# Side-chain chemistry at a nanobody interface with an anti-sigma factor antagonist

A largely helical surface that mixes hydrophobic side chains with polar and charged ones poses a double problem: a binder must cover the nonpolar groups while compensating any polar group it takes away from water. Such a site on an anti-sigma factor antagonist from Gammaproteobacteria was the target for a series of nanobody mutants. All structures and changes in binding described here were predicted, and none was measured.

Target sequence: MPVQVSPMDTKDQSIVVSVSGRFDYSVHKEFRNSYIDVNARSYRVDLSKAEYMDSSALGMLLLLKEHADKSSATINICHPQPMVRKVLEIANFNRFFKIS

Starting nanobody: EVQLVESGGGLVQPGGSLRLSCAASGFSFEPWIMSWVRQAPGKGLEWIGRIDHNGRTNYNPSLQSLVTISRDNSKNTLYLQMNSLRAEDTATYYCARDLFFRPHSYDYWGQGTTVTVSS

Predicted structure:
Amino acid sequence: MPVQVSPMDTKDQSIVVSVSGRFDYSVHKEFRNSYIDVNARSYRVDLSKAEYMDSSALGMLLLLKEHADKSSATINICHPQPMVRKVLEIANFNRFFKIS
Amino acid sequence: EVQLVESGGGLVQPGGSLRLSCAASGFSFEPWIMSWVRQAPGKGLEWIGRIDHNGRTNYNPSLQSLVTISRDNSKNTLYLQMNSLRAEDTATYYCARDLFFRPHSYDYWGQGTTVTVSS
């Protein structure tokens, strides 16, 4: 599954959205559907298995951030591989997201 | 609640210049890529260009010598400077929030401001 979402952790009201393989427009609907009906306190985007990322994915992350901001939730981008990390760094997304 | 409001349109003579503004509200403006798009009477939409949060721009190659896009994030405002205007630049000009998808996708845009270049 290119996009997987965890059950909500009831102790901290968090979900993890995991992207495998290509993080590009092809996963747009699956990525949106992973969070759109969720009201969490924390959203973690696990990119440890994402091997590719393009500018469409940057837009998808901003839409998630807009969703999270409606409830003042935190959002973190976790464990991007070197090539994906470079895309985020070139876009200066560390200014808008915590990237670990 | 997202609003984009264009202004600064009007009548201008050929060869003239005009600066359009787009006031943004209801969302966090700074991280978003913003685009200008125009529609001449009876024609389809024509992408003019975009600007990212760092001020990096990309333009339609056919227009890039005539236009400059800028933004002021402290005022939540996007600008389009147009120079050496011609009759064919008569159009309604829209600002839009650009999702940077392929194909180009805009999730919000304004009502537009009309520019008329009278020969």
């Amino acid at each position: 599954m290119p996009v997987q979402v965890s059950p909500m952790d009831t102790k901290d009201q968090s979900i993890v959205v995991s992207v495998s393989g290509r993080f590009d427009y092809s996963v747009h609907k699956e990525f949106r559907n992973s969070y759109i009906d969720v009201n969490a306190r924390s959203y973690r985007v696990d990119l440890s298995k994402a091997e590719y990322m393009d500018s469409s994915a940057l837009g998808m992350l901003l839409l998630l951030k807009e969703h999270a901001d409606k409830s003042s939730a935190t959002i973190n981008i976790c464990h991007p591989q070197p090539m994906v990390r470079k895309v985020l760094e070139i876009a200066n997304f560390n200014r808008f997201f915590k990237i670990s | 609640e997202v609003q984009l409001v264009e202004s600064g349109g009007g009548l201008v003579q050929p060869g003239g210049s005009l600066r359009l503004s787009c006031a943004a509200s209801g969302f966090s403006f700074e991280p978003w890529i913003m685009s200008w798009v125009r529609q001449a009477p009876g024609k389809g939409l024509e992408w003019i260009g975009r600007i990212d949060h760092n001020g990096r721009t990309n333009y339609n190659p056919s227009l890039q010598s005539l236009v400059t896009i800028s933004r002021d994030n402290s005022k939540n405002t996007l600008y389009l400077q147009m120079n050496s205007l011609r009759a064919e630049d008569t159009a309604t000009y829209y600002c839009a929030r650009d999702l940077f998808f392929r194909p180009h996708s805009y999730d919000y845009w304004g009502q537009g401001t009309t520019v008329t270049v009278s020969s």

Numbering is sequential along each chain and follows no antibody scheme. All mutations were in the binder's loops, CDR1 to CDR3, and each mutant was made from and compared with the running best, initially the starting nanobody.

## W32F and H53F

The mutant carrying W32F and H53F came out level in the prediction and was set aside. In CDR1, Phe32 kept tryptophan's contact with target Leu62 but lost Leu63. In CDR2, Phe53 lay against target Ala91, Asn92 and Phe96 without histidine's hydrogen bond to the Ala91 backbone. Gains and losses may have cancelled.

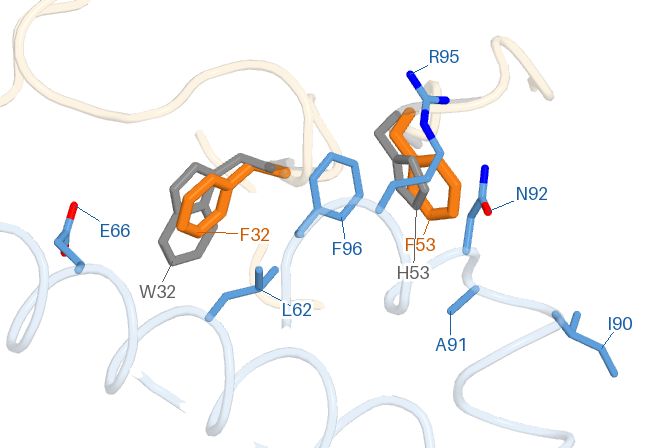
H53F and W32F, with old side chains gray, new ones orange and target residues, including Leu62, Ala91 and Phe96, blue. Throughout, dashed lines are the polar contacts of just the one model drawn; the text counts only contacts that most of the models share.

## F100Q

F100Q outperformed the starting design in silico and became the running best. This CDR3 position rested against target Ser55 before and after. An amide plausibly suited that small polar neighbour better than a phenyl ring, although no new hydrogen bond appeared.

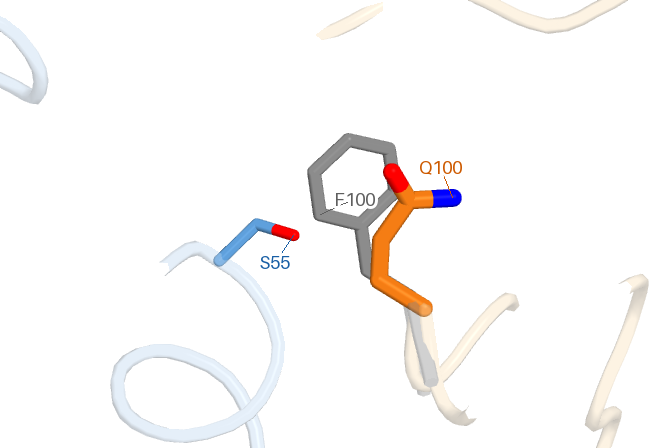
F100Q beside target Ser55.

## H53N

H53N came out far ahead in the prediction and was retained. Asn53 preserved the hydrogen bond to the backbone of target Ala91 while shedding histidine's packing against Ala91, Asn92 and Phe96. Binder Asn54 also gained a hydrogen bond to the backbone of target Ile90, suggesting that the smaller residue let CDR2 settle against the main chain.

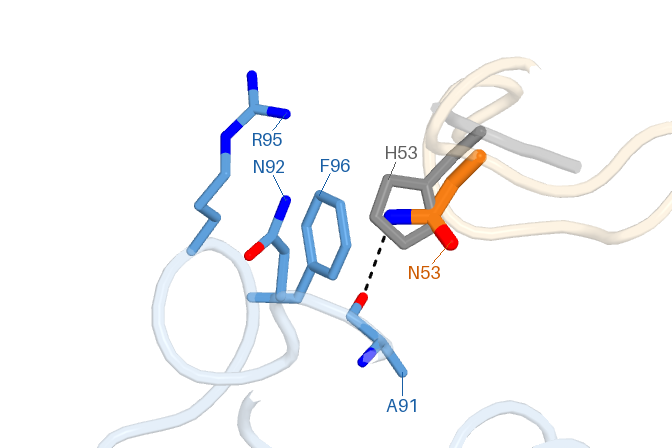
H53N near target Ala91, Asn92, Arg95 and Phe96.

## W32Y

W32Y made no appreciable difference in silico, so Trp32 stayed. Tyrosine hydrogen-bonded to target Glu66 and the Leu62 backbone and still touched Leu62, but no longer reached Leu63. The polar gains perhaps only repaid the lost packing.

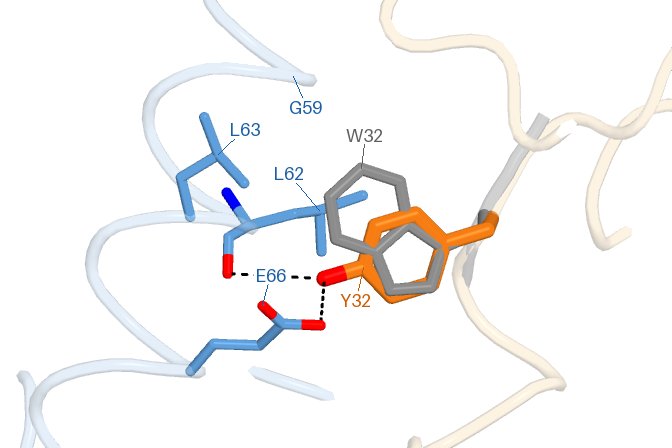
W32Y with target Gly59, Leu62, Leu63 and Glu66.

## E30G and R102P

Together, E30G and R102P fell far behind in the prediction and were discarded. Binder Glu30 had formed a salt bridge with target Arg95 and leaned on Phe96, while binder Arg102 had grazed target Tyr25. The mutant could not be placed reliably on the target, so its contacts offered no explanation.

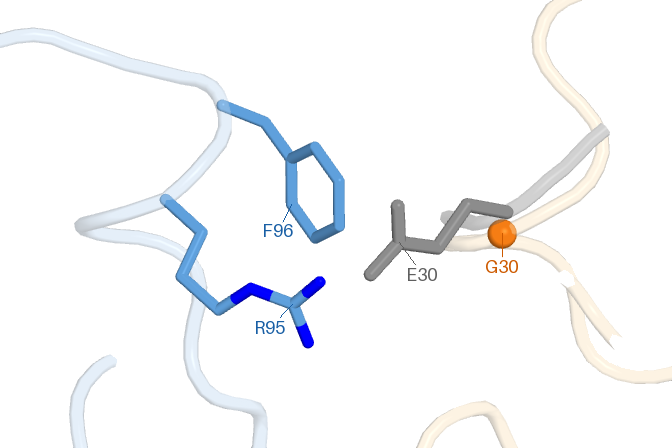
E30G near target Arg95 and Phe96.

## L99Y

L99Y heavily underperformed the running best in silico and was dropped. Tyrosine met target Leu63 as leucine had, but its CDR3 neighbours changed partners. Binder Gln100 moved from target Ser55 to Tyr25, and binder Phe101 exchanged target Tyr25 and Ser56 for Ser55. The larger ring probably displaced the loop.

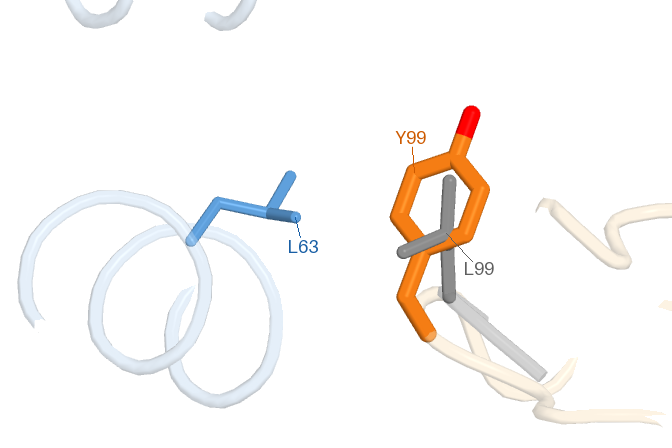
L99Y beside target Leu63.

## Q100Y

With Q100Y, the design came out behind in the prediction, and Gln100 remained. Tyrosine still lay against target Ser55, and binder Phe101 gained contact with target Gly59. Like the earlier phenylalanine, this aromatic side chain seemed less suited to the position than glutamine.

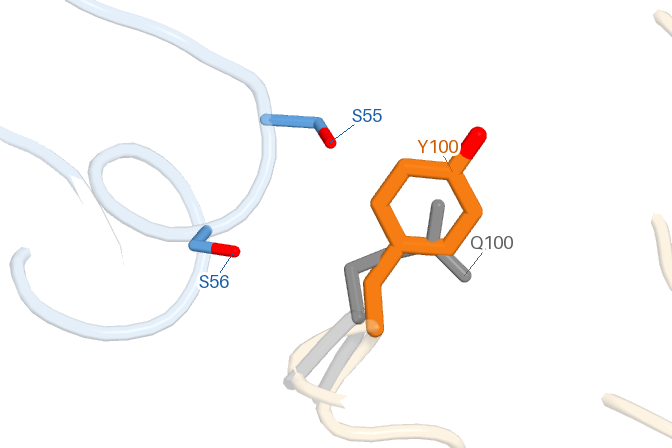
Q100Y with target Ser55 and Ser56.

## R56N and Q100F

The pairing of R56N with Q100F underperformed by a wide margin in silico and was rejected. Binder Arg56 had hydrogen-bonded to the backbone of target Ile90, whereas Asn56 found no lasting partner. Phe100 still touched target Ser55 but reversed an earlier favorable mutation, so both changes may have contributed.

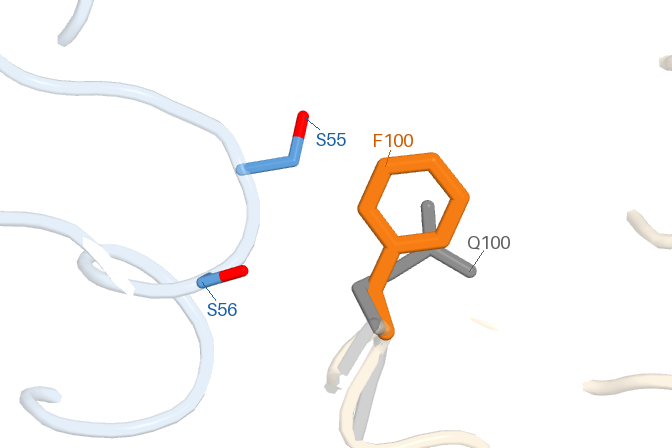
Q100F with target Ser55 and Ser56.

## E30Y and R102K

E30Y with R102K finished far behind in the prediction and was not kept. Tyr30 stayed against target Phe96 but traded the Arg95 salt bridge for a hydrogen bond to Asn92. Lys102, like arginine, only brushed target Tyr25. The contacts pointed toward position 30, although neither mutation was tested alone.

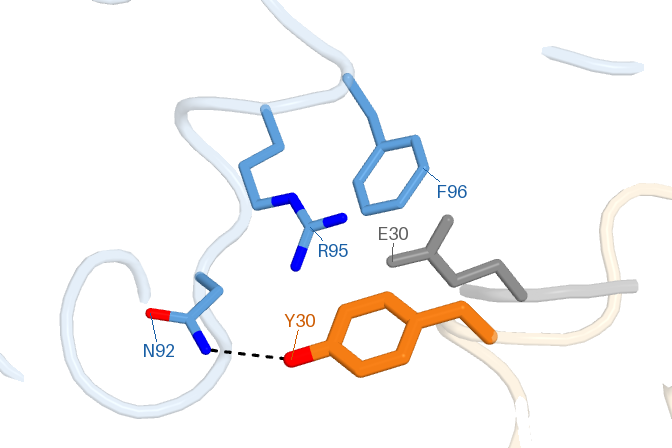
E30Y among target Asn92, Arg95 and Phe96.

## W32M

In silico, W32M underperformed severely, leaving the running best unchanged. Methionine retained target Leu62 and lost Leu63, while binder Asn54 and Gln100 gained interactions with target Asn92 and Ser56, respectively. The Phe32 and Tyr32 mutants had lost Leu63 without a net penalty, so the missing aromatic ring was the likelier cause.

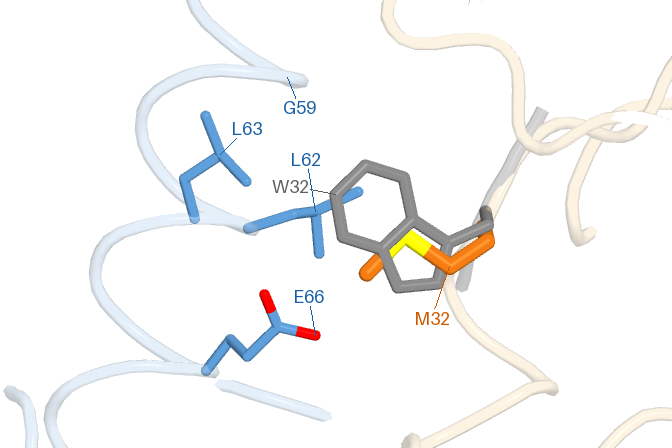
W32M with target Gly59, Leu62, Leu63 and Glu66.

## E30D and L99N

E30D and L99N together roughly matched the running best in the prediction and were not adopted. The shorter Asp30 touched target Phe96 but no longer bridged to Arg95. Asn99 gave up target Leu63 and scarcely reached Gly59, which binder Phe101 now contacted. Binder Asn54 also lost its bond to target Ile90. The contacts did not explain why these losses were tolerated.

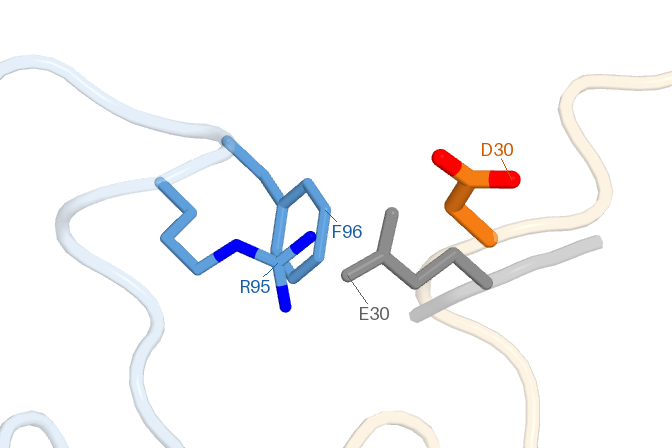
E30D near target Arg95 and Phe96.

## P31Y

P31Y put the design far behind in the prediction and was abandoned. Proline had sat against target Leu62 and Phe96, and tyrosine added Asn92 and Phe93. However, binder Glu30 lost its contact with target Phe96 as binder Ser28 gained one. Replacing compact, rigid proline may have distorted CDR1 despite the wider contact.

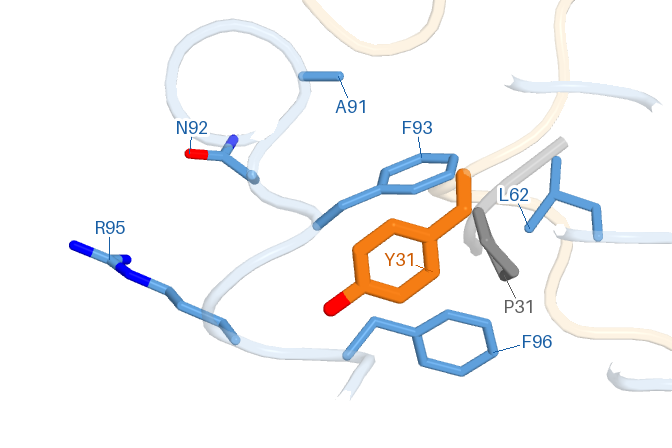
P31Y among target residues including Leu62, Asn92, Phe93 and Phe96.

## E30R

The charge reversal E30R greatly underperformed in silico, and Glu30 stayed. Arginine maintained contact with target Phe96 but could not form the salt bridge to Arg95. Repulsion between the two positive side chains was a plausible additional cost.

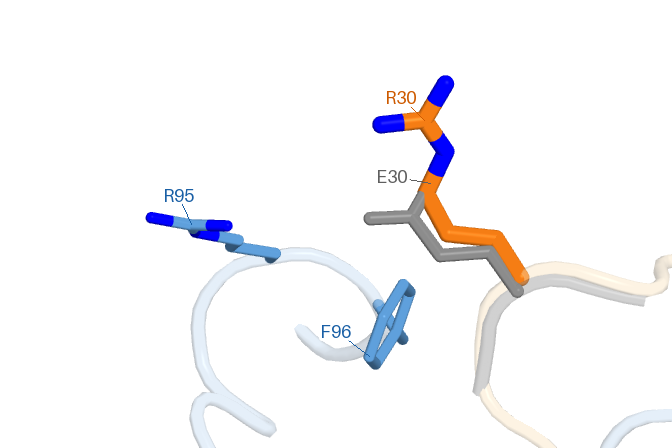
E30R near target Arg95 and Phe96.

## I33V and H104G

Combining I33V with H104G brought the mutant out ahead in the prediction, making it the running best. Neither position had a stable target contact before or after, although binder Phe101 gained target Gly59. That contact had also appeared in mutants that did not improve, so it was an insufficient explanation. Either mutation may have acted indirectly on loop shape.

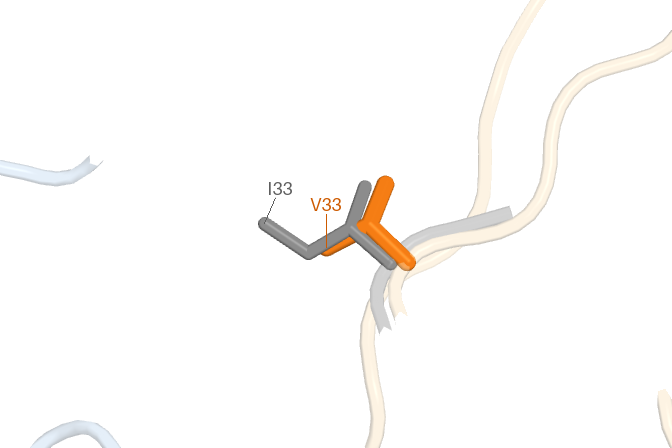
I33V, with no target residue close enough to be drawn.

## Q100G and G104H

Q100G with the reversion G104H underperformed in silico and was set aside. Gly100 replaced side-chain packing on target Ser55 with a hydrogen bond from its own backbone, while His104 made no steady contact. Binder Phe101 lost target Gly59, and binder Arg102 lost its packing on target Tyr25, suggesting a shift in CDR3 that either mutation could have caused.

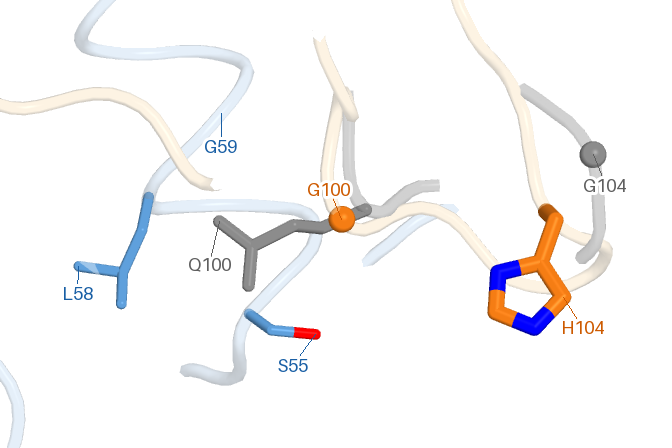
Q100G and G104H with target Ser55, Leu58 and Gly59.

## N54H and R102K

The prediction placed N54H with R102K behind the running best, which was kept. His54 preserved the bond to the backbone of target Ile90, now also bonded by binder Arg56, but merely touched target Asn92, where asparagine had made a hydrogen bond. Lys102 lay against target Tyr25 without the hydrogen bond that arginine by then made. Either lost bond could have mattered.

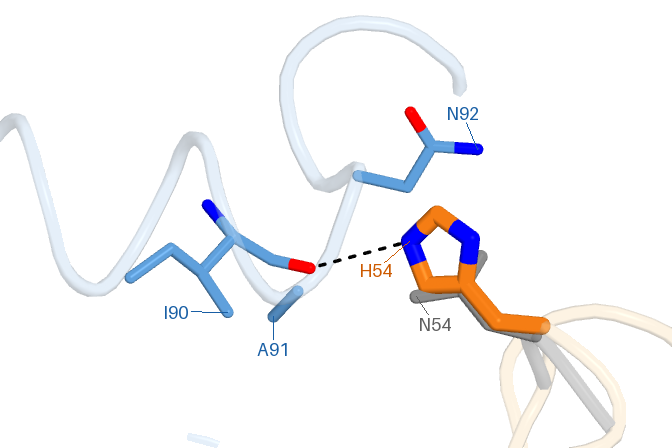
N54H beside target Ile90, Ala91 and Asn92.

## E30Y and R102L

E30Y combined with R102L came out far behind in the prediction and was discarded. Tyr30 hydrogen-bonded to target Asn92 and Arg95 and lay against Arg95 and Phe96, but lacked glutamate's charge pairing. Leu102 touched target Tyr25 without arginine's hydrogen bond. The added neutral contacts apparently did not offset the combined cost.

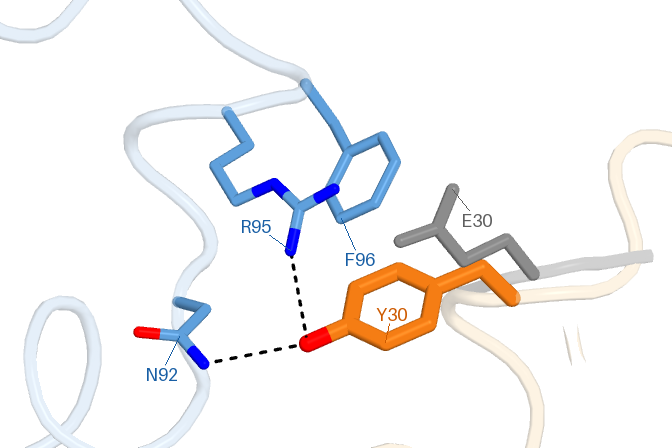
E30Y with target Asn92, Arg95 and Phe96.

## P31L and R56Q

The mutant bearing P31L and R56Q strongly underperformed in silico and was rejected. Leu31 added target Lys65 to proline's contacts with Leu62 and Phe96, while Gln56 lost arginine's marginal contact with target Ile90. Binder Glu30 lost its salt bridge and binder Trp32 its contact with target Glu66, again consistent with a disturbed CDR1, though the two mutations were not separated.

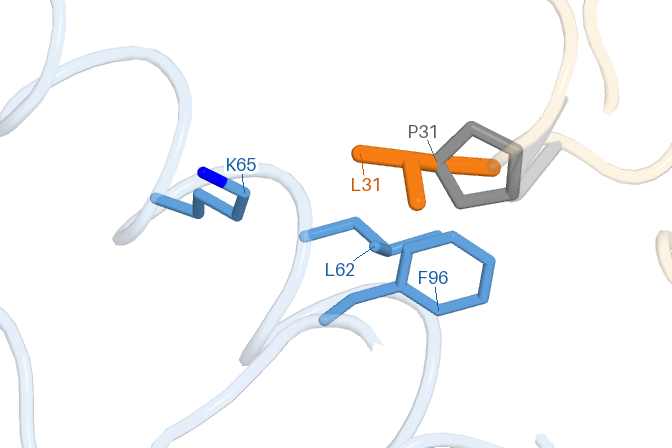
P31L near target Leu62, Lys65 and Phe96.

## I33V, H53N, F100Q and H104G together

The best design overall carried these four mutations. It came out far ahead of the starting nanobody in the prediction, with a confidently modelled interface.

Final sequence: EVQLVESGGGLVQPGGSLRLSCAASGFSFEPWVMSWVRQAPGKGLEWIGRIDNNGRTNYNPSLQSLVTISRDNSKNTLYLQMNSLRAEDTATYYCARDLQFRPGSYDYWGQGTTVTVSS

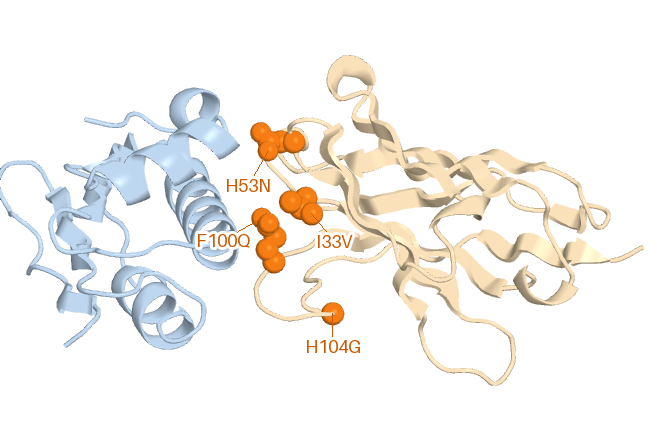
The final complex, with the target pale blue, the binder pale orange and side chains differing from the start as orange spheres.

## What the target asked of a binder

In CDR1, the predictions favored an acidic residue at position 30 near target Arg95, proline at 31 against target Leu62 and Phe96, and an aromatic ring at 32 over target Leu62. In CDR2, they favored small amides, with Asn53 and Asn54 bonding to the target backbone at Ala91 and Ile90, and Asn54 also to target Asn92.

In CDR3, the preferred design paired Arg97, which was never varied, with target Glu66, and placed Leu99 on target Leu63 and polar Gln100 beside target Ser55. Binder Phe101, also unvaried, covered target Tyr25, Ser56, Gly59 and Met60, while binder Arg102 hydrogen-bonded to target Tyr25. Support for the binder's Val33, Gly104, Arg56 and Arg102 came only from double mutants.

The predictions disfavored a positive charge at binder position 30, methionine at 32, and aromatic rings at 31, 99 and 100. Extra contacts alone were a poor guide, as several bulkier side chains touched more of the target yet gave weaker predicted binding.